Interviewer: The target is a WYL domain-containing protein from Ectothiorhodospiraceae, and the binder is a 91-residue minibinder.

The target sequence is MLHRACVQRRAIPIEYVSKRRTAAIWFSPHTLVRDVARIHFRGYGSWSDNQPGYYVDLVPSRIYRVLGNSDHSRYVGPDADKEWNERVTLTFQLNPKLPENIRKTLCLEHEENRNRTVFDTLVIPDVRRALRRYVERSLQYRFFSGSLYHIWIPDNPPDP

The starting binder is SPPSAFKDPDDGEKFLRRLAKNKTGGVLAVPVADLAAAIDNPFFLQALARMFASASDDDDDDDDDDGRKRTILAELLYIIRLLRQMSRRDE

This is the structural model for those sequences.
Amino acid sequence: MLHRACVQRRAIPIEYVSKRRTAAIWFSPHTLVRDVARIHFRGYGSWSDNQPGYYVDLVPSRIYRVLGNSDHSRYVGPDADKEWNERVTLTFQLNPKLPENIRKTLCLEHEENRNRTVFDTLVIPDVRRALRRYVERSLQYRFFSGSLYHIWIPDNPPDP
Amino acid sequence: SPPSAFKDPDDGEKFLRRLAKNKTGGVLAVPVADLAAAIDNPFFLQALARMFASASDDDDDDDDDDGRKRTILAELLYIIRLLRQMSRRDE
């Protein structure tokens, strides 16, 4: 029995500093997420034995300290993380206001991805709902020669 | 192969290529199980640090590039320390 397997399925008591307050949390991490801006530690957070916990994306540098030993019995894994387990298709339109030289550059980059792109449309299937905002943020803006351009505009989801 | 079996830099690079399959729109997601299995392996840690520090695409050359890389690496170190504490304090 490897103690690394035990680490995978444990909740750890932490003191977490948010903008509103400092709180003690029993945190059950399941995934490390790197987006364009920073790293998040996704897992189940339990703030009180009297209230249900929920899944959160914590910023690791805001974990002020560890309050005690980890606990297998308090662990809540990713199977109940609905936003993690649900998948969505994201669609984007190329910004029609882009300068022509930038549009030509982007079109050349996307010629090989014809399976996902039909001219000015980018389609990304099977995105975890929990990651949607990070994916949208990573695609919306890009620097060209020191200026920030709005590249891919997310579509509104179609009505059911 | 499991990350704990890494013996050289090529093993770390192969692991990076497998993690890149989980990349979606510039977003990387690494299960804690993979981290915990290899948290003490220097080739895995080196590969992970390189992958996370370089995940920014074309904005690596911008004015805040050094600050962003330092922030990412510092946050990764907090995660590694947390996972190591979880593995050692139970006994």
């Amino acid at each position: 029995m490897l103690h690394r397997a035990c680490v995978q399925r444990r909740a750890i008591p932490i003191e977490y500093v948010s903008k509103r307050r400092t709180a003690a949390i029993w945190f059950s991490p399941h995934t490390l997420v790197r987006d364009v801006a920073r790293i998040h530690f996704r897992g189940y957070g339990s703030w009180s034995d009297n209230q249900p916990g929920y899944y959160v994306d914590l910023v690791p540098s805001r974990i002020y300290r560890v309050l005690g030993n980890s606990d297998h019995s308090r662990y809540v894994g990713p199977d109940a993380d609905k936003e993690w387990n649900e998948r969505v298709t994201l669609t984007f339109q190329l910004n029609p206001k882009l300068p022509e030289n930038i549009r030509k550059t982007l079109c050349l980059e996307h010629e090989e991805n014809r399976n996902r792109t039909v001219f000015d449309t980018l389609v990304i299937p099977d995105v975890r709902r929990a990651l949607r905002r990070y994916v949208e943020r990573s695609l919306q803006y890009r620097f060209f020669s020191g200026s920030l351009y709005h590249i891919w505009i997310p579509d509104n989801p179609p009505d059911p | 192969s499991p990350p704990s079996a890494f013996k050289d830099p090529d093993d770390g690079e192969k692991f990076l290529r497998r993690l890149a399959k989980n990349k979606t729109g510039g977003v990387l997601a690494v299960p804690v199980a993979d981290l915990a299995a290899a948290i003490d392996n220097p080739f895995f840690l080196q590969a992970l640090a390189r992958m996370f520090a370089s995940a920014s695409d074309d904005d690596d050359d911008d004015d805040d590039d050094d600050g962003r890389k330092r922030t990412i690496l510092a946050e990764l170190l907090y995660i590694i320390r947390l996972l190591r504490q979880m593995s050692r304090r139970d006994e």

Where do they meet?

Designer: The binder's strand pairs with the target's strand at L32 and R34, while its fourth helix lies across target I12, I39, F41 and P60. The structures and every effect on binding come from computational prediction, not measurement.

Interviewer: The first round is D40E/D90V. Is predicted binding impaired?

Designer: No, it's preserved. Both swaps are in binder loops. D40 forms a salt bridge with target R4, whereas the longer E40 only rests against it. V90 reaches target R10, where D90 has no lasting contact. With no net gain, the start remains the working design.

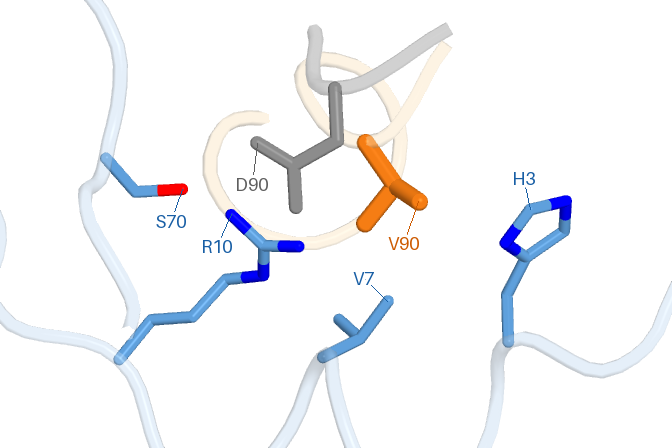
D90V near target V7 and R10, with the old side chain gray, the new one orange and target residues blue. These views use one predicted model apiece and draw its polar contacts as dashes; only those that persist from model to model count as bonds in the text.

Interviewer: Can A53Y be regarded as beneficial for engaging the target?

Designer: No, it's predicted to be inconsequential. Neither alanine nor tyrosine at this spot in the binder's third helix keeps contact with the target, so the ring presumably has nothing to grip. It isn't kept.

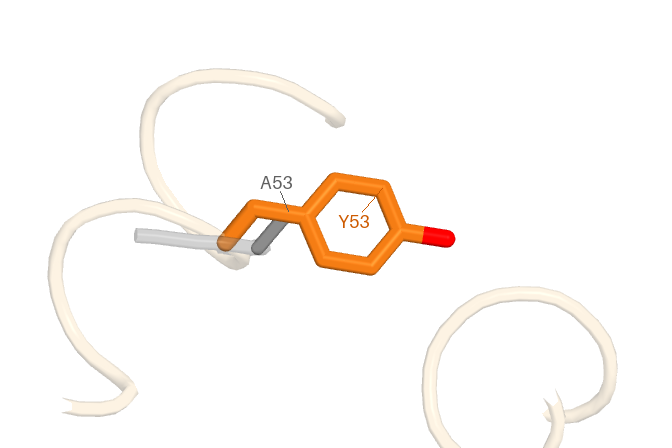
A53Y, with no target residue close enough to draw.

Interviewer: What verdict would you give A29V/V30T/L83K?

Designer: Very unfavourable; predicted binding falls sharply, and no reliable pose emerges. In the binder's strand, A29 grazes target W84 and L131, and V30 shares backbone hydrogen bonds with target L32. In the fourth helix, L83 meets target F41. Crowding the strand or putting charge beside that ring could each hurt, but I can't separate them.

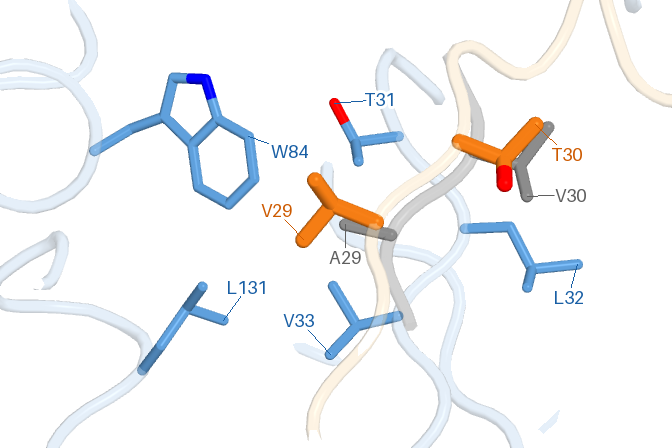
A29V/V30T beside target T31, L32, V33, W84 and L131.

Interviewer: Does G25L/E75V/L76V impair binding?

Designer: Yes, the prediction is worse, with no trustworthy pose. The binder's loop residue G25 makes a backbone hydrogen bond to target S138, E75 lies against target I39 and P60, and L76 brushes target L32 and I39. Leucine may restrict the loop, and valines suit helices poorly, though either explanation is inference.

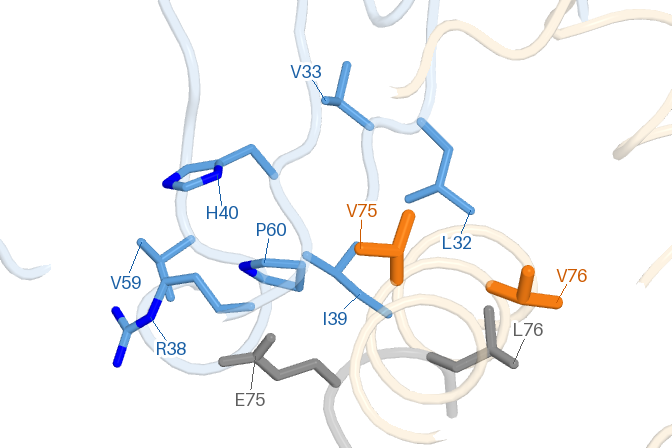
E75V/L76V laid onto the earlier design's pose, near target L32, R38, I39 and P60.

Interviewer: Is A29G/I79N/D90L beneficial?

Designer: No, it's predicted to be highly detrimental, and the binder's placement becomes uncertain. Its I79 sits among target L32, I39, F41 and P60, an oily setting for a polar asparagine. Glycine at 29 might also loosen the strand, while D90 has no stable contact to lose. The start is still the working design.

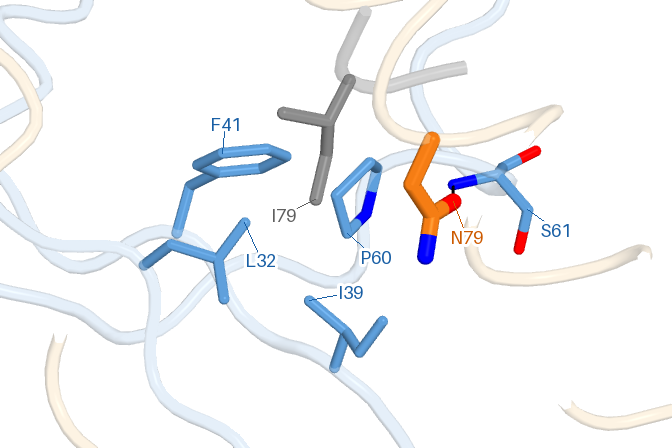
I79N among target L32, I39, F41 and P60.

Interviewer: What's your verdict on A33E/E75D?

Designer: Neutral; predicted binding is flat. In the binder's second helix, E33 touches target Q8 as alanine does. D75 keeps glutamate's contacts with target I39 and P60 and adds a salt bridge to target R38, but binder L83 leaves target F41. The pair isn't adopted.

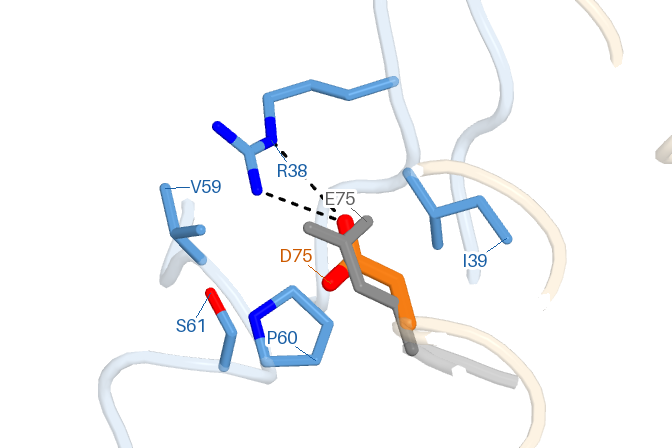
E75D near target R38, I39 and P60.

Interviewer: Is binding impaired by E75D alone?

Designer: Not at all; it's predicted to be enhanced, and this becomes the working design. D75 still meets target I39 and P60, though without the salt bridge here, and binder V32 and L83 lose target T31 and F41 respectively. Those contacts don't explain the gain; perhaps the shorter acid fits better. The comparison suggests A33E offsets the benefit.

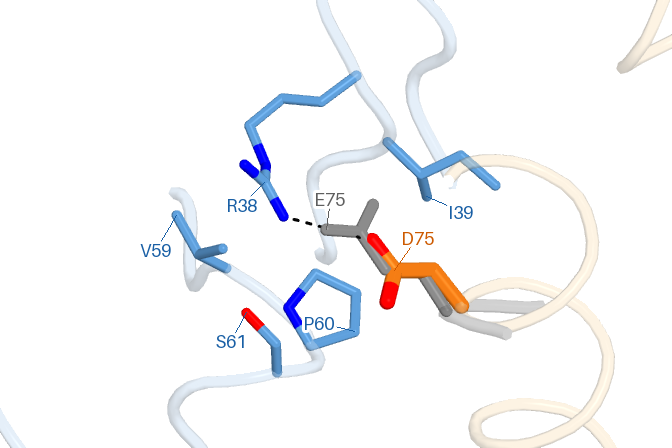
E75D on its own, beside target R38, I39, P60 and S61.

Interviewer: Can A36R/D60E/I79L be called beneficial?

Designer: No, it's strongly detrimental in the prediction. In the binder's second helix, position 36 trades target R4 for a hydrogen bond to the backbone of target Q8. The loop residue at 60 loses its light touch on target F143. L79 keeps target L32 and F41 but loses P60, so its shape may fit poorly, though no swap is tested separately.

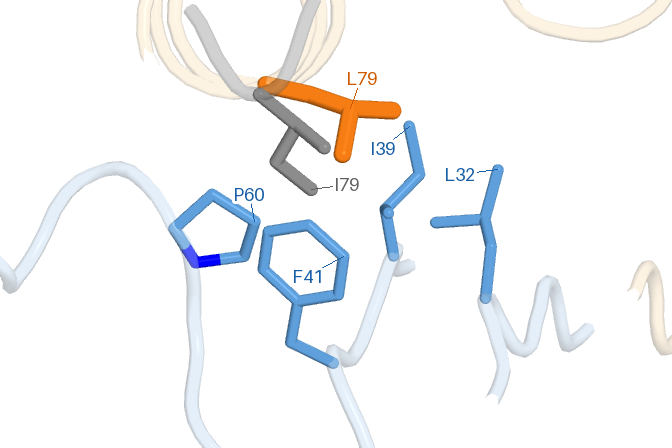
I79L beside target L32, I39, F41 and P60.

Interviewer: How would you judge L82V?

Designer: Very unfavourable; modelled binding drops steeply. In the fourth helix, L82 skims target I12, I63 and V66, while valine settles against target F41. Farther off, binder A36 loses target R4, I72 loses target I39, and F52 loses a backbone hydrogen bond to target R34. In this design, the shorter side chain may shift how the whole binder sits.

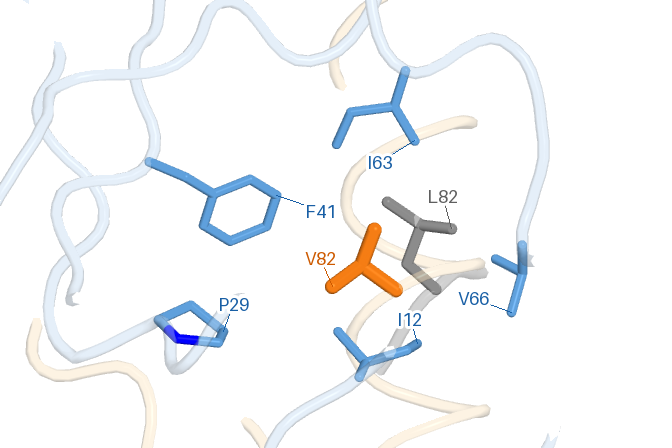
L82V near target I12, F41, I63 and V66.

Interviewer: Does A29D/R68Y impair binding?

Designer: Yes, predicted binding is severely impaired. D29 gains a salt bridge to target R128 and contact with W84, and Y68 in the fourth helix presses more firmly than arginine on target V36 and A37. However, binder F52 loses target L32 and R34. The new contacts may come at the expense of more useful ones.

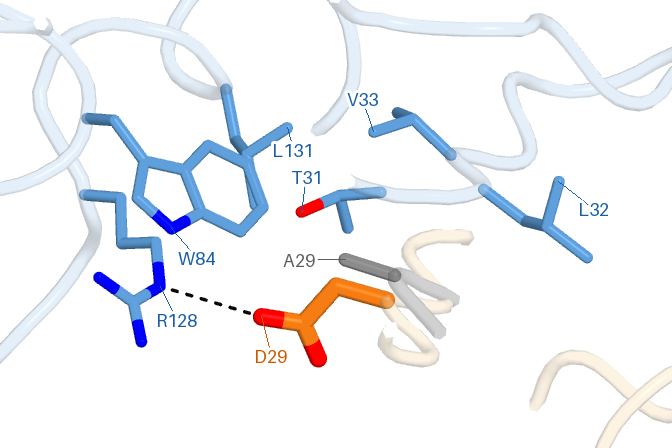
A29D near target W84, R128 and L131.

Interviewer: Is there a benefit from S56G/R68S?

Designer: No, the pair is computed to be detrimental. The binder's loop residue S56 lightly touches target R34, and R68 does the same with target V36 and A37. Both smaller replacements lose contact, and binder T24 reaching target V127 and V135 apparently doesn't compensate.

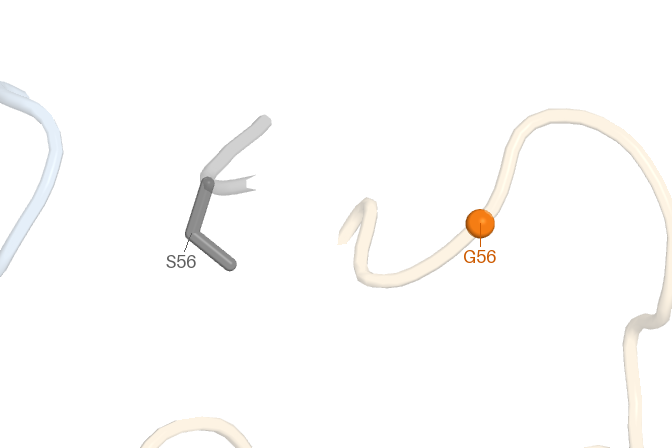
S56G, with the old binder laid onto the new pose and no target residue close enough to draw.

Interviewer: What verdict does D75G/Q85F/S87E get?

Designer: Very unfavourable; predicted binding goes far down. All are in the fourth helix. G75 gives up target I39 and P60, and F85 loses glutamine's contact with target V66. E87 forms a salt bridge with target R4, where serine only brushes V7. Losing the helix's contacts plausibly outweighs that bridge, so the working design still carries only E75D.

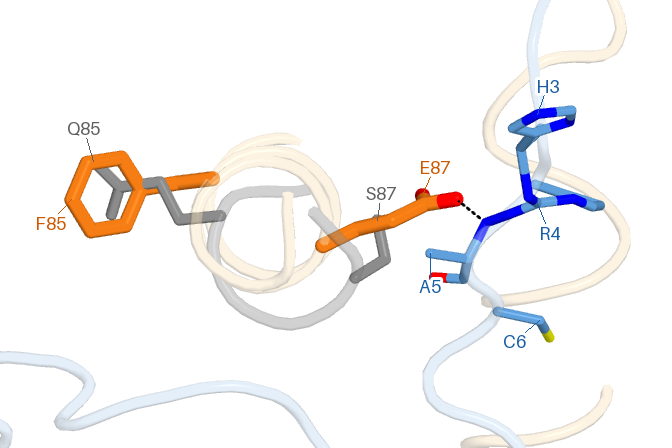
S87E and Q85F, with the old binder laid onto the new pose, near target R4 and A5.

Interviewer: Is binding impaired by D59A/I79A?

Designer: No, it's predicted to improve, and both swaps join the working design. Alanine at loop position 59 gives up a salt bridge to target R142, but also removes a negative charge near target E109. A79 still reaches target L32, F41 and P60, and binder T71 and D75 now meet target R38. Less repulsion or a closer-seated helix could be responsible.

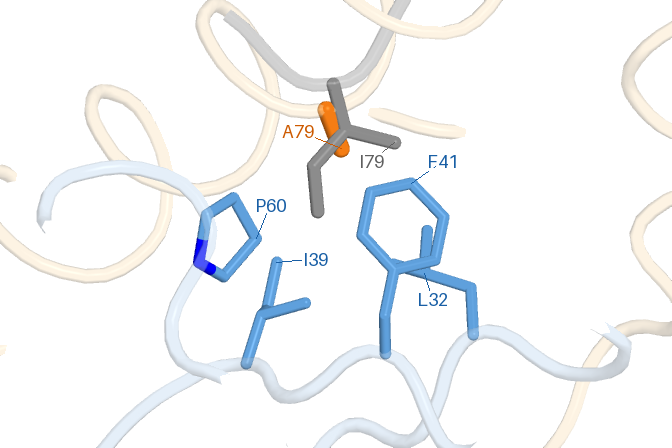
I79A among target L32, I39, F41 and P60.

Interviewer: Can M86I be regarded as beneficial?

Designer: No, it's inconsequential for predicted binding. Near the end of the fourth helix, either hydrophobic side chain covers target I12 and P29. Isoleucine exchanges target R10 for Q8, and binder S87 gains a hydrogen bond to that same Q8. It looks like an even trade, and methionine stays.

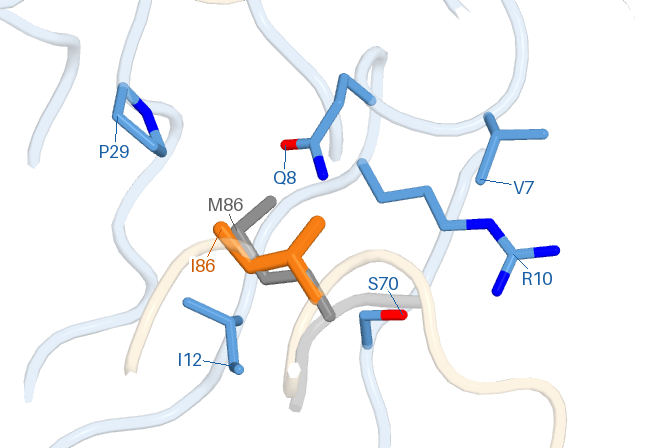
M86I near target Q8, R10, I12 and P29.

Interviewer: And your verdict on D62A/Y78F/L82I?

Designer: Neutral; computed binding is level, so none is kept. Loop position 62 loses only a faint contact with target F143. F78 meets target P60 and S61 just as tyrosine does, suggesting the hydroxyl is dispensable here. I82 retains leucine's contacts with target I12, F41 and I63.

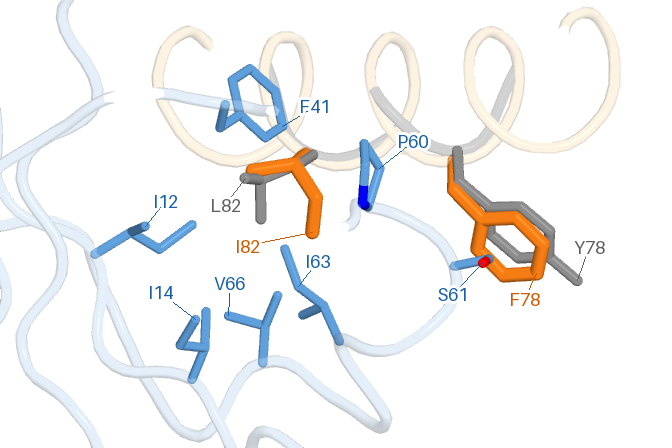
L82I and Y78F near target I12, F41, P60, S61 and I63.

Interviewer: Does V27I/L35V/I72R impair binding?

Designer: No, it's predicted to enhance it, giving a new working design. In the binder's loop, I27 keeps target L131 and Y134 and exchanges V135 for D35. V35, in the second helix, eases away from target L32. In the fourth helix, R72 retains isoleucine's contacts with target R34, A37, R38 and I39 and hydrogen-bonds to the backbone of target V36. That bond may help despite the like charge of R34, but the credit belongs to the group.

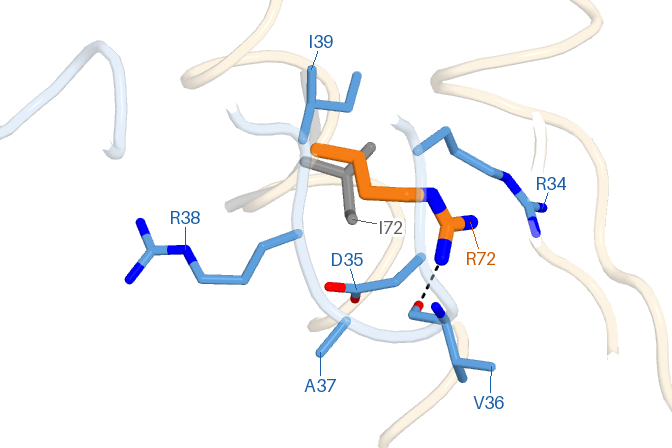
I72R alongside target R34, V36, A37, R38 and I39.

Interviewer: Is G25R/R72K/R89F beneficial?

Designer: No, it's expected to make little difference. R25 replaces glycine's bond to target S138 with one to H110 and touches I124. K72 behaves much like arginine, bonding to the target backbone at D35 and V36. Near the binder's tail, F89 meets target V7, where arginine grazes R10. These look like equivalent exchanges, and none carries forward.

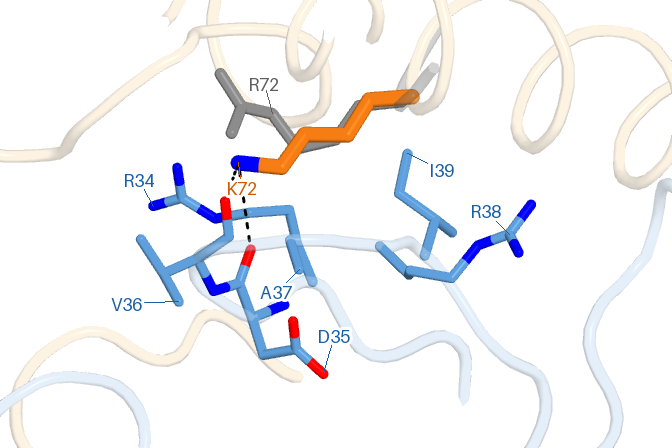
R72K alongside target R34, D35, V36 and I39.

Interviewer: What verdict would you give N22D/L82V/M86I?

Designer: Favourable; predicted binding goes up, and all are kept. The binder's loop residue N22 has no lasting contact, whereas D22 forms salt bridges with target R87 and R128. V82 keeps target I12 and F41 and adds I63. I86 keeps target P29 and gains Q8, but loses R10, I12 and S70. The bridges are a plausible cause, though N22D isn't isolated. L82V alone is very damaging earlier, so its effect may depend on neighbours such as binder A79.

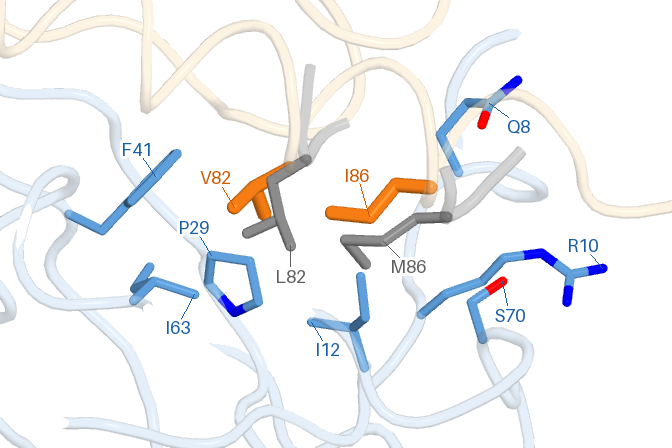
M86I and L82V near target Q8, I12, P29, F41 and I63.

Interviewer: Which design comes out best overall?

Designer: That one, carrying N22D/V27I/L35V/D59A/I72R/E75D/I79A/L82V/M86I. It's predicted to bind far better than the start, with a confidently modelled interface.

Its sequence is SPPSAFKDPDDGEKFLRRLAKDKTGGILAVPVADVAAAIDNPFFLQALARMFASASDDADDDDDDDGRKRTRLADLLYAIRVLRQISRRDE

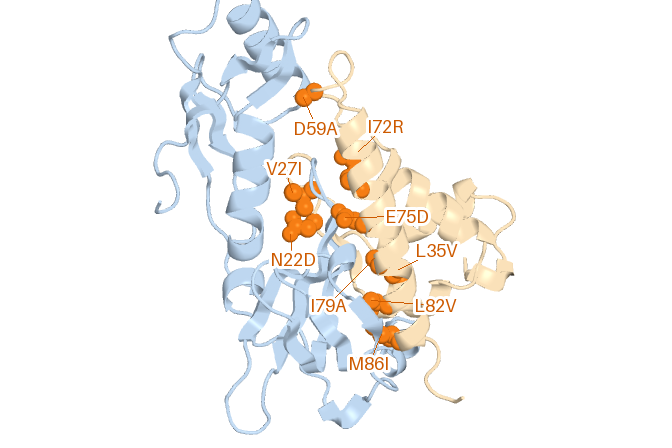
The whole final complex, with the target pale blue, the binder pale orange and side chains that differ from the start as orange spheres.

Interviewer: So what does this target want from a binder?

Designer: The predictions favour backbone pairing from binder L28, V30 and V32 to target R34, L32 and H30, flanked by hydrophobic side chains: I27 against target L131 and Y134, and F52 against target L32 and I39. Along the fourth helix, they favour an aromatic ring at 78 over target P60, a small alanine at 79, and aliphatic residues at 82, 83 and 86 covering target I12, P29 and F41.

Around that core, the best prediction has aspartate at 75 near target R38 and at 22 near target R87 and R128. Arginine or lysine at 72 can reach the target's backbone.

The predictions argue for caution about replacing binder A29, putting polar residues at 79 or 83, or stripping the side chain from 75, although that evidence comes from combined swaps. Shortening 82 needs checking against its neighbours, and an extra salt bridge is no assurance of better predicted binding when hydrophobic contacts are lost with it.